Interviewer: Which surface of the target does the binder cover?

Designer: A patch made mostly of loops on a nuclease A inhibitor family protein from Emticicia, with several acidic side chains, a tryptophan and the end of the chain. Every structure and outcome here is predicted, with no measured binding behind it.

Interviewer: The target sequence is: MSEIIQTAEKSFVETLTESVNGLFYPSESDEKIKVIDWQADNPAPFDTILFRKYIGVVPSVRVEVLPWEKFFDAIIIEKDWWTDFEKQRAASFLKVKELITANLTNIEYLRAGNRVEFEAYLIGQDKEGKWKGLKTLIIET

The starting minibinder, 78 residues long, is: GEEERARAIYRKFRDASKSMQRALGTNDSEIVVAAALRFFTAEEQALIEALMERAGVRPRAGENALAFLRELRRRLFQ

Predicted structure:
């Protein structure tokens, strides 16, 4: 019998969580990355009013939408001074990007806060229409 | 603009410095900054020098490189 009873297959959320475990998003600070698993049932494009409700901010908090690729390009594009650490980090984030693009559609990059310090959200919809993704703190110069 | 250029070169300098701090296994700002500057053209080095002069902050032996970078950023852009 060649049957292999796999342990319960990891969900996308569990797999994504493992993929970012130990990763830090570099900016002026190095911040851990948290996984988002919302029960939002929204059509695309993502409604920023609903977004504010999910993150618990009042209308006066600045929300900015950016091309979603910018979240990854900042970490993945190689620089002359990189050593093995940065190269390994970029490889890890490339795997995260591949996981996200393989499992999510209508991917949005949103920033909530001020222009210097903000929560960065990279979210998309799974096949059930639920919003999932990543959250981190960015301190920008 | 000039401000955008200053921010861009600071970010490169910060990133190179953080990489050198990690690669060299030291936090000493003089050592780290000297190593990082090797990746910059003479023109870029002059701009970085001008920014440090404008901020009144320089790397010093025994001072933590990340603390130096935070103070440089604070004085230049806040």
């Amino acid at each position: 019998m060649s049957e292999i009873i796999q342990t319960a297959e990891k969900s996308f959320v569990e797999t994504l969580t493992e993929s970012v475990n130990g990763l830090f998003y570099p900016s002026e600070s190095d911040e851990k990355i948290k996984v988002i698993d919302w029960q939002a049932d929204n059509p695309a494009p993502f409604d920023t009013i609903l977004f504010r409700k999910y993150i618990g901010v009042v209308p006066s908090v600045r929300v900015e939408v950016l091309p979603w690729e910018k979240f990854f390009d900042a970490i993945i594009i190689e620089k002359d001074w990189w050593t093995d650490f940065e190269k390994q980090r970029a490889a890890s984030f490339l795997k995260v990007k591949e996981l996200i693009t393989a499992n999510l559609t209508n991917i949005e990059y949103l920033r909530a806060g001020n222009r210097v310090e903000f929560e960065a959200y990279l979210i998309g919809q799974d096949k059930e229409g639920k919003w999932k993704g990543l959250k981190t703190l960015i301190i920008e110069t | 603009g000039e401000e955008e250029r200053a921010r861009a070169i600071y970010r490169k300098f910060r990133d190179a410095s953080k990489s050198m701090q990690r690669a060299l296994g030291t936090n000493d700002s003089e050592i780290v900054v000297a190593a990082a500057l090797r990746f910059f053209t003479a023109e870029e080095q002059a701009l970085i020098e001008a920014l440090m002069e404008r901020a009144g902050v320089r790397p010093r032996a025994g001072e933590n490189a990340l603390a130096f970078l935070r103070e440089l950023r604070r004085r230049l852009f806040q």

Each round is compared with the best design so far, the reference. Will the target be bound less tightly after R7S?

Designer: No, about equally tightly by prediction, so the reference stays. In the binder's first helix, R7 rests against target T141. Serine hydrogen bonds to that residue's backbone instead, which may make up for the lost packing.

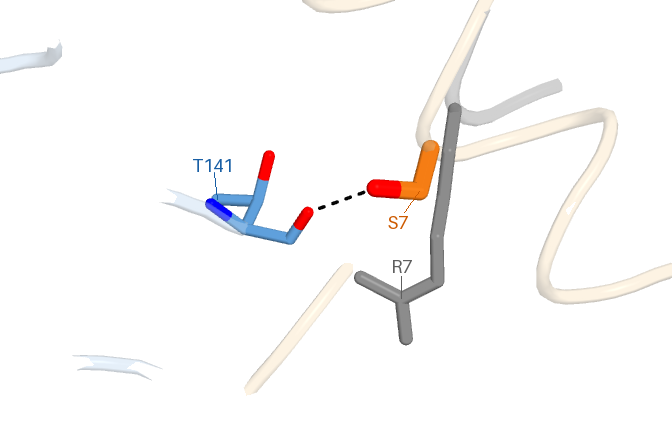
R7S beside target T141, with the old side chain gray, the new one orange and target residues blue. Only one of the repeated predictions is pictured each time, with dashes for its possible hydrogen bonds; the text counts only contacts that most of the models share.

Interviewer: Should R22K and R73E go into affinity maturation?

Designer: No, they seem to undermine predicted binding severely, and the binder cannot be placed reliably. In the reference, binder R22 meets target F85 and E86, while R73, in the fourth helix, forms a salt bridge with target E28. Glutamate could repel E28, though the two mutations are not separated.

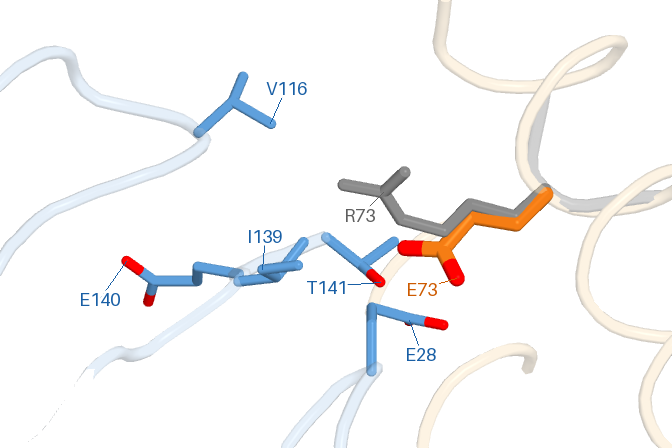
R73E overlaid on the reference pose, near target E28, E140 and T141.

Interviewer: Estimate whether K12R, K18R and T26N together improve, impair or maintain binding.

Designer: They likely improve it, as modelled, and all three enter the reference. Binder position 12 still lies against target W81. Position 18 keeps its hydrogen bond to the target's S27 backbone, trading a salt bridge with D30 for a backbone bond to E28. Binder loop position 26 makes no lasting contact either way. These contacts don't reveal which mutation helps.

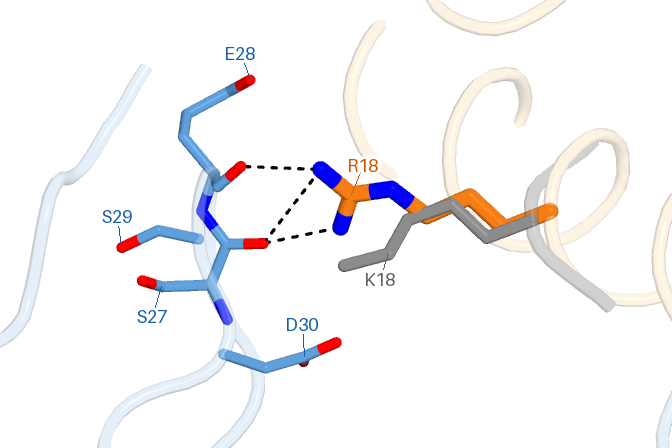
K18R beside target S27, E28, S29 and D30.

Interviewer: Will R7L with R73Y loosen the hold on the target?

Designer: Yes, weaker binding is predicted. Leucine loses R7's contacts with target T141. Tyrosine still touches T141 but gives up the salt bridge to target E28 and the backbone bond to E140. Binder R70 pairs with E28 instead, apparently without making up the difference.

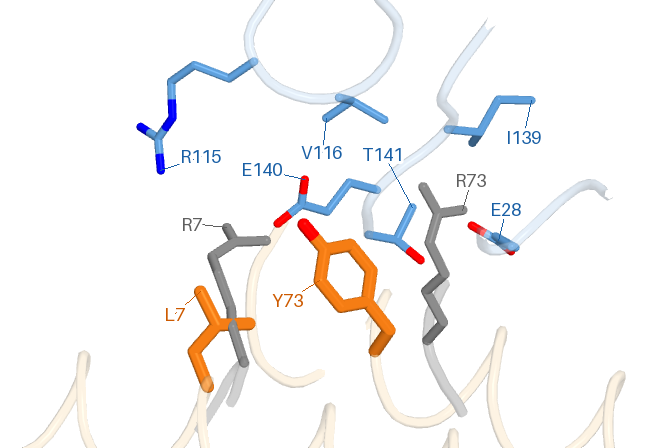
R73Y and R7L among target E28, R115, E140 and T141.

Interviewer: Do A16V and S19A belong in affinity maturation?

Designer: No, they appear to weaken computed binding. Both first-helix positions still touch target W81, but alanine lacks the hydroxyl that bonded to target E86. That loss could be responsible, as could crowding from the branched valine.

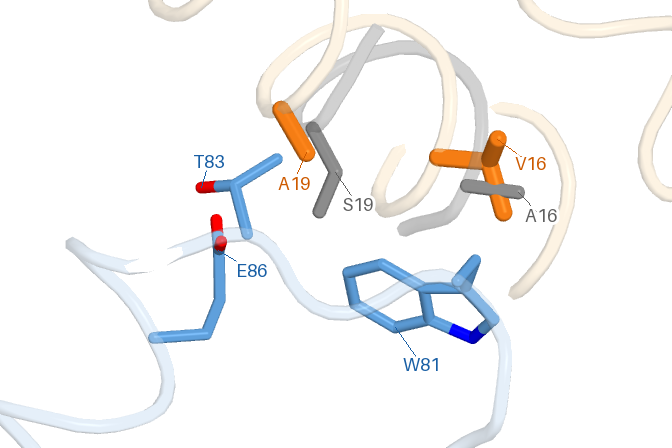
S19A and A16V near target W81, T83 and E86.

Interviewer: What is your estimate for R18P, S19V and F40Y?

Designer: They likely impair binding greatly, and the prediction gives no trustworthy arrangement. Proline tends to disrupt a helix and cannot replace R18's bonds to the target's S27 and E28 backbone. Valine cannot hydrogen bond to target E86, while binder loop residue F40 only grazes target W81 in the reference. The blame can't be divided.

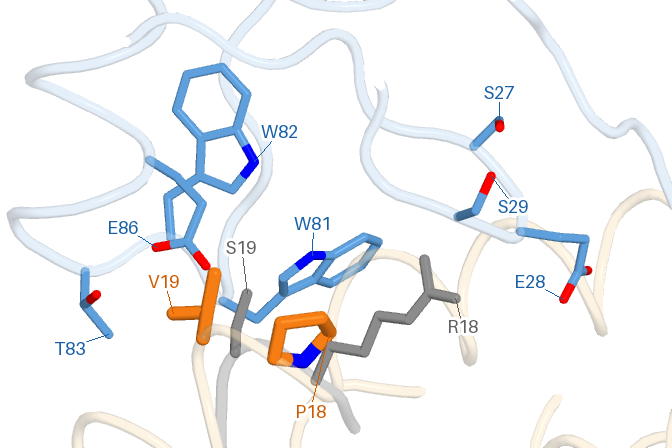
R18P and S19V overlaid on the reference pose, near target S27, E28, W81 and E86.

Interviewer: Will the target be held less tightly after R12Y?

Designer: Yes, far less tightly, according to the prediction. Arginine lies against target W81, whereas tyrosine only brushes it and target K79. Perhaps a rigid ring cannot settle where a flexible chain does, though that small change in contact hardly explains so large a drop.

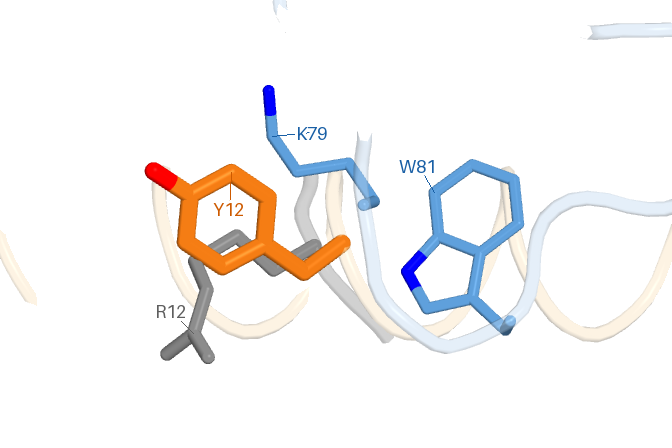
R12Y beside target K79 and W81.

Interviewer: Should R14F go into affinity maturation?

Designer: It is optional, since predicted binding seems unaffected, and the reference keeps R14. Phenylalanine at this first-helix position loses the salt bridge to target E28 but still leans on that residue. Either packing matters more than charge here, or gains elsewhere compensate, such as binder R18 pairing with target D30.

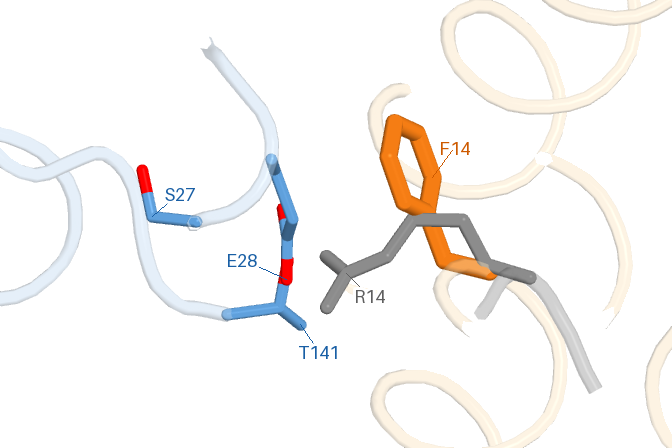
R14F near target S27, E28 and T141.

Interviewer: Does R18S improve, impair or maintain binding?

Designer: It is expected to impair it. Arginine reaches the backbone of target S27 and E28, while serine makes no consistent contact. It is probably too short to bridge the gap to that loop.

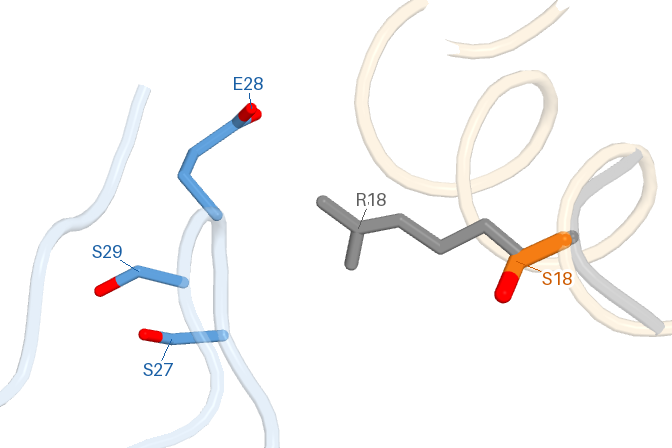
R18S beside target S27, E28 and S29.

Interviewer: Will binding be weaker with D15S, A16L and R73K?

Designer: Yes, it is predicted to be much weaker, with no dependable placement of the binder. In the reference, binder D15 and A16 both sit against target W81, where leucine may be too bulky. Lysine keeps R73's charge but has fewer hydrogen-bonding groups to share between target E28 and E140. Any of the three could contribute.

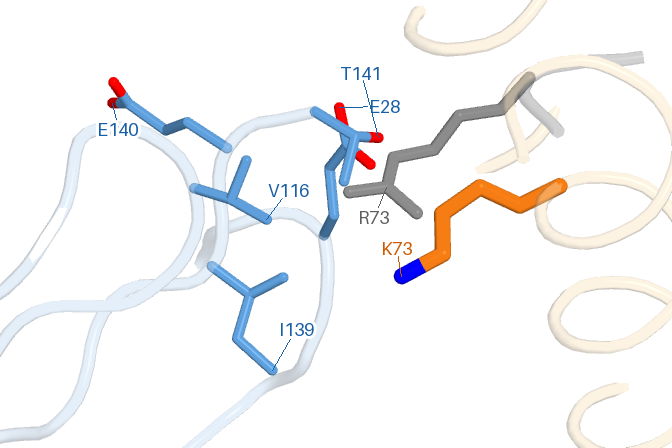
R73K among target E28, I139, E140 and T141.

Interviewer: Are R7Y and F40Y worth taking forward?

Designer: No, they seem to damage modelled binding badly, leaving the complex uncertain. Tyrosine may fit poorly where binder R7 meets target T141, or the added hydroxyl at position 40 may be awkward beside target W81. Both variants carrying F40Y fare very poorly, but neither isolates it.

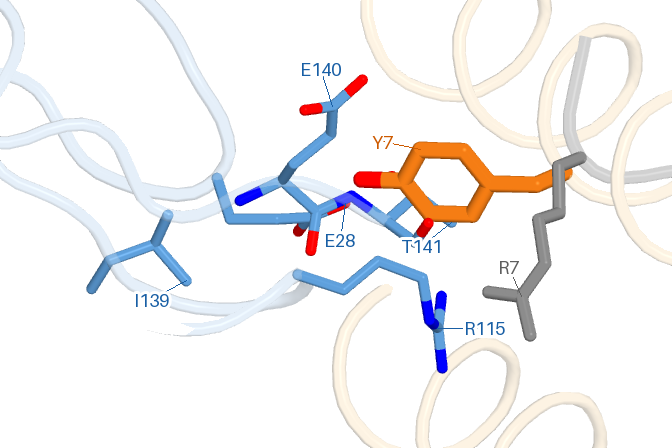
R7Y overlaid on the reference pose, near target R115, E140 and T141.

Interviewer: Estimate the effect of R11Q with R14N.

Designer: They likely impair binding, going by the prediction. Glutamine swaps R11's packing against target T141 for a backbone hydrogen bond, and asparagine touches target E28 without a salt bridge. R14F loses that bridge harmlessly, so I suspect asparagine's smaller surface, or the removal of two positive charges near an acidic patch.

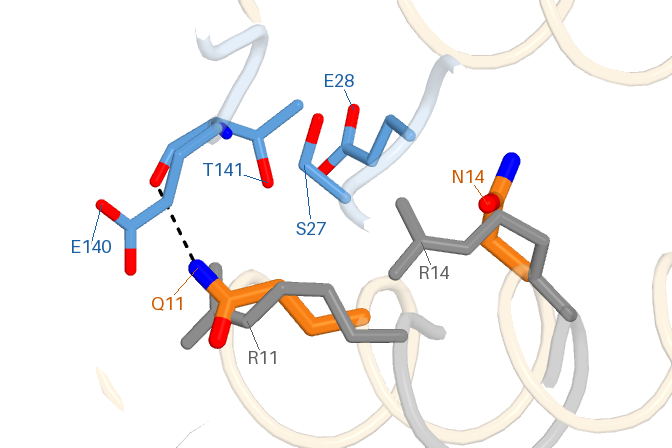
R14N and R11Q near target E28, E140 and T141.

Interviewer: Will the target be bound less tightly after Y10S, D15E and R22P?

Designer: Yes, the computed loss is large. Serine drops Y10's contact with target T141, and binder R7 and R11 lose hold of it too. Proline gives up target F85 and E86 and may distort the first helix. Glutamate stays against target W81 and adds a salt bridge to K79, which doesn't rescue the combination.

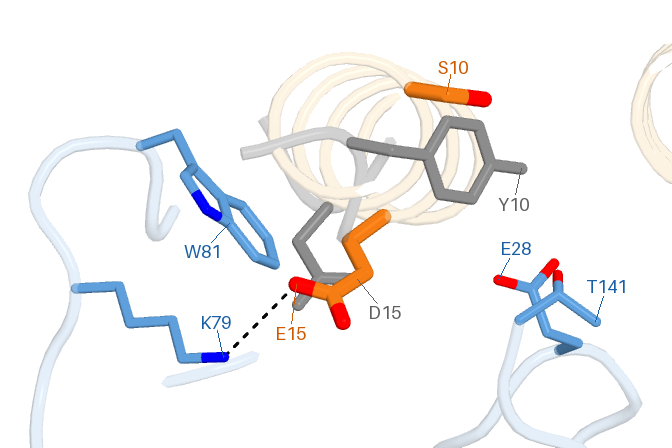
D15E and Y10S with target E28, K79, W81 and T141.

Interviewer: Should R12L and R14F go into affinity maturation together?

Designer: Yes, they seem to boost predicted binding, and this becomes the reference. Leucine keeps the contact with target W81, and phenylalanine the one with target E28. Since R14F alone is neutral, the gain probably comes from R12L, by itself or in concert with it. Leucine offers the tryptophan ring a nonpolar surface, and carries no positive charge toward nearby target K79.

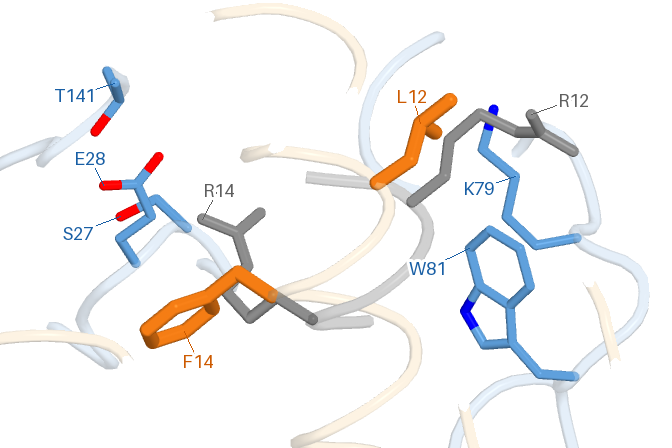
R14F and R12L with target E28, K79 and W81.

Interviewer: Do R7W, R70Q and F77I improve, impair or maintain binding?

Designer: They are predicted to impair it sharply. Tryptophan keeps touching target T141 but leaves target R115. In the fourth helix, glutamine loses R70's faint contact with target E28, and isoleucine meets target V116 as well as T141. Binder R11 no longer packs against T141, and S19 loses a backbone bond to target W81, but the contacts don't fully explain the size of the drop.

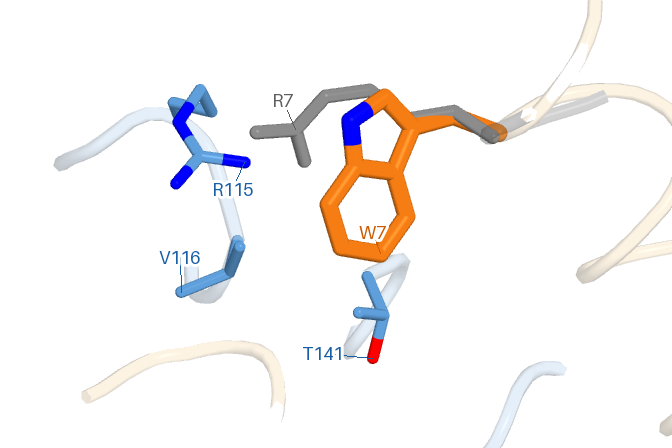
R7W beside target R115, V116 and T141.

Interviewer: Will R18K leave the target less tightly bound?

Designer: No, more tightly by prediction, so it joins the reference. Arginine now offers a salt bridge to target D30. Lysine keeps that and adds hydrogen bonds to the backbone of target S27 and S29, suggesting its compact charged tip suits this loop. This restores the starting residue, so the third round's gain may have come from its other mutations.

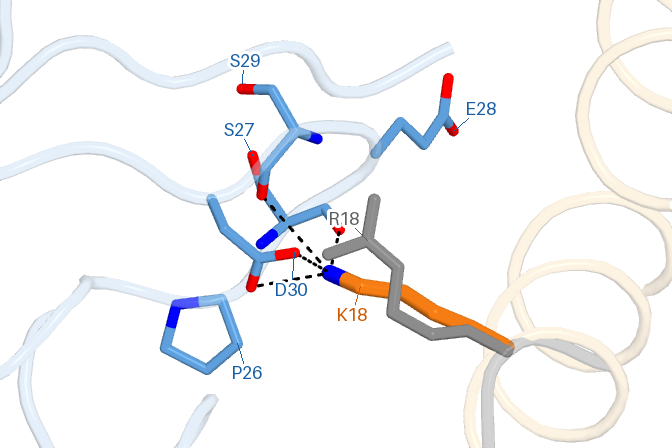
R18K beside the target loop from P26 to D30.

Interviewer: Would you carry F14L and S19D forward?

Designer: No, they seem to undermine computed binding heavily, and no reliable complex emerges. Aspartate puts a negative charge where serine bonds to target E86, which should repel it. Leucine may also cover target E28 less well than phenylalanine.

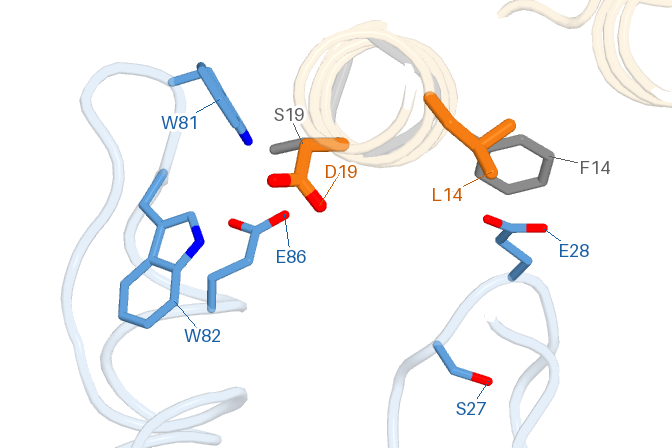
S19D and F14L overlaid on the reference pose, near target E28, W81 and E86.

Interviewer: What do you estimate for S19Y with R73L?

Designer: A large impairment is expected, with the binder's position left in doubt. Tyrosine may be too big for serine's place beside target E86, and leucine cannot reproduce R73's salt bridge to target E28. Either might be enough.

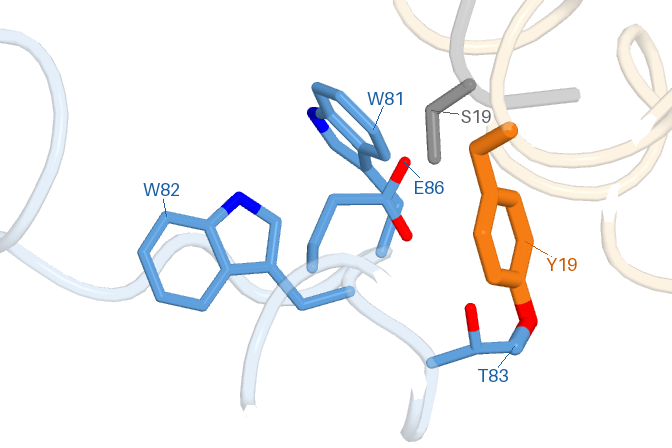
S19Y among target W81, W82, T83 and E86.

Interviewer: Will the target be held less tightly after S19H, R22Q and R73Q?

Designer: Yes, far less tightly as modelled, with too uncertain a placement to read new contacts. Histidine adds bulk near target E86, while the glutamines remove the arginines that lie against target F85 and pair with target E28. Staying polar apparently isn't sufficient, though the individual effects are unknown.

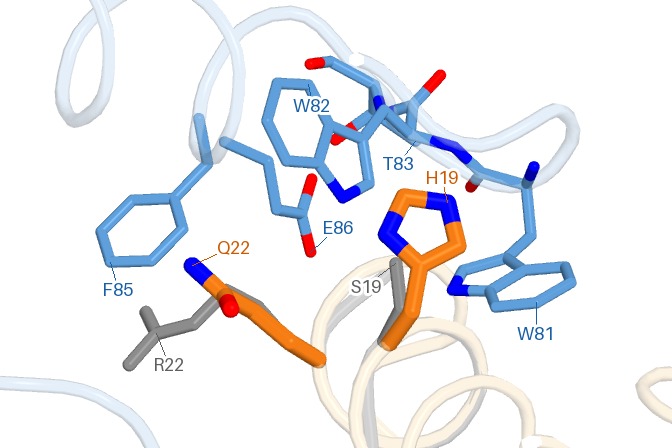
S19H and R22Q overlaid on the reference pose, near target W81, F85 and E86.

Interviewer: Which design comes out best overall?

Designer: The reference established by R18K, which is predicted to bind far better than the start. Its net mutations are K12L, R14F and T26N, and its sequence is: GEEERARAIYRLFFDASKSMQRALGNNDSEIVVAAALRFFTAEEQALIEALMERAGVRPRAGENALAFLRELRRRLFQ

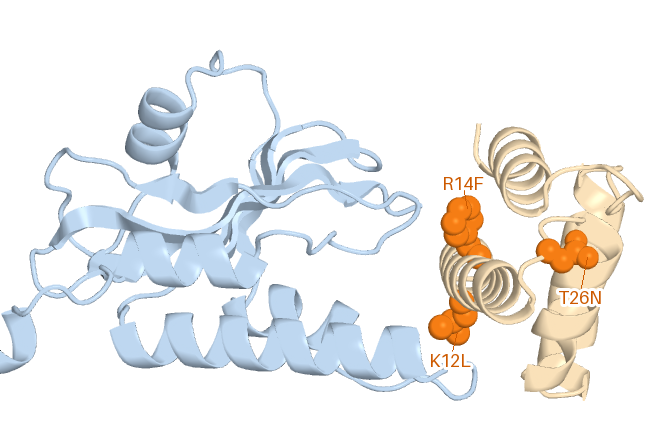
The final complex, with the target pale blue, the binder pale orange and side chains that differ from the start as orange spheres.

Interviewer: So what does this target want from a binder?

Designer: The predictions favor a close, largely nonpolar fit around target W81, supplied by binder L12, A16, M20, F39 and F40, with D15 adding a hydrogen bond. Leucine looks best among the residues tried at position 12. Nearby, the small hydroxyl side chain of binder S19 bonds to target E86, and binder R22 lies against target F85.

At the target's acidic loop, they favor lysine at binder position 18, reaching D30 and the neighboring backbone, and arginine at 73, pairing with E28. Binder position 14 can do without a charge if phenylalanine supplies the packing. Binder R7, Y10, R11, R73 and F77 gather around the target's terminal T141, although serine is tolerated at 7, and binder E4 pairs with target R115.

The clearest things to avoid are tyrosine at 12 and a short side chain like serine at 18, since each is unfavorable on its own. Every variant that replaces S19 or R73, or puts proline in the first helix, also fares worse. Those changes always come with other mutations, so the evidence is less direct, but the predictions favor keeping that serine, that arginine and an unbroken helix.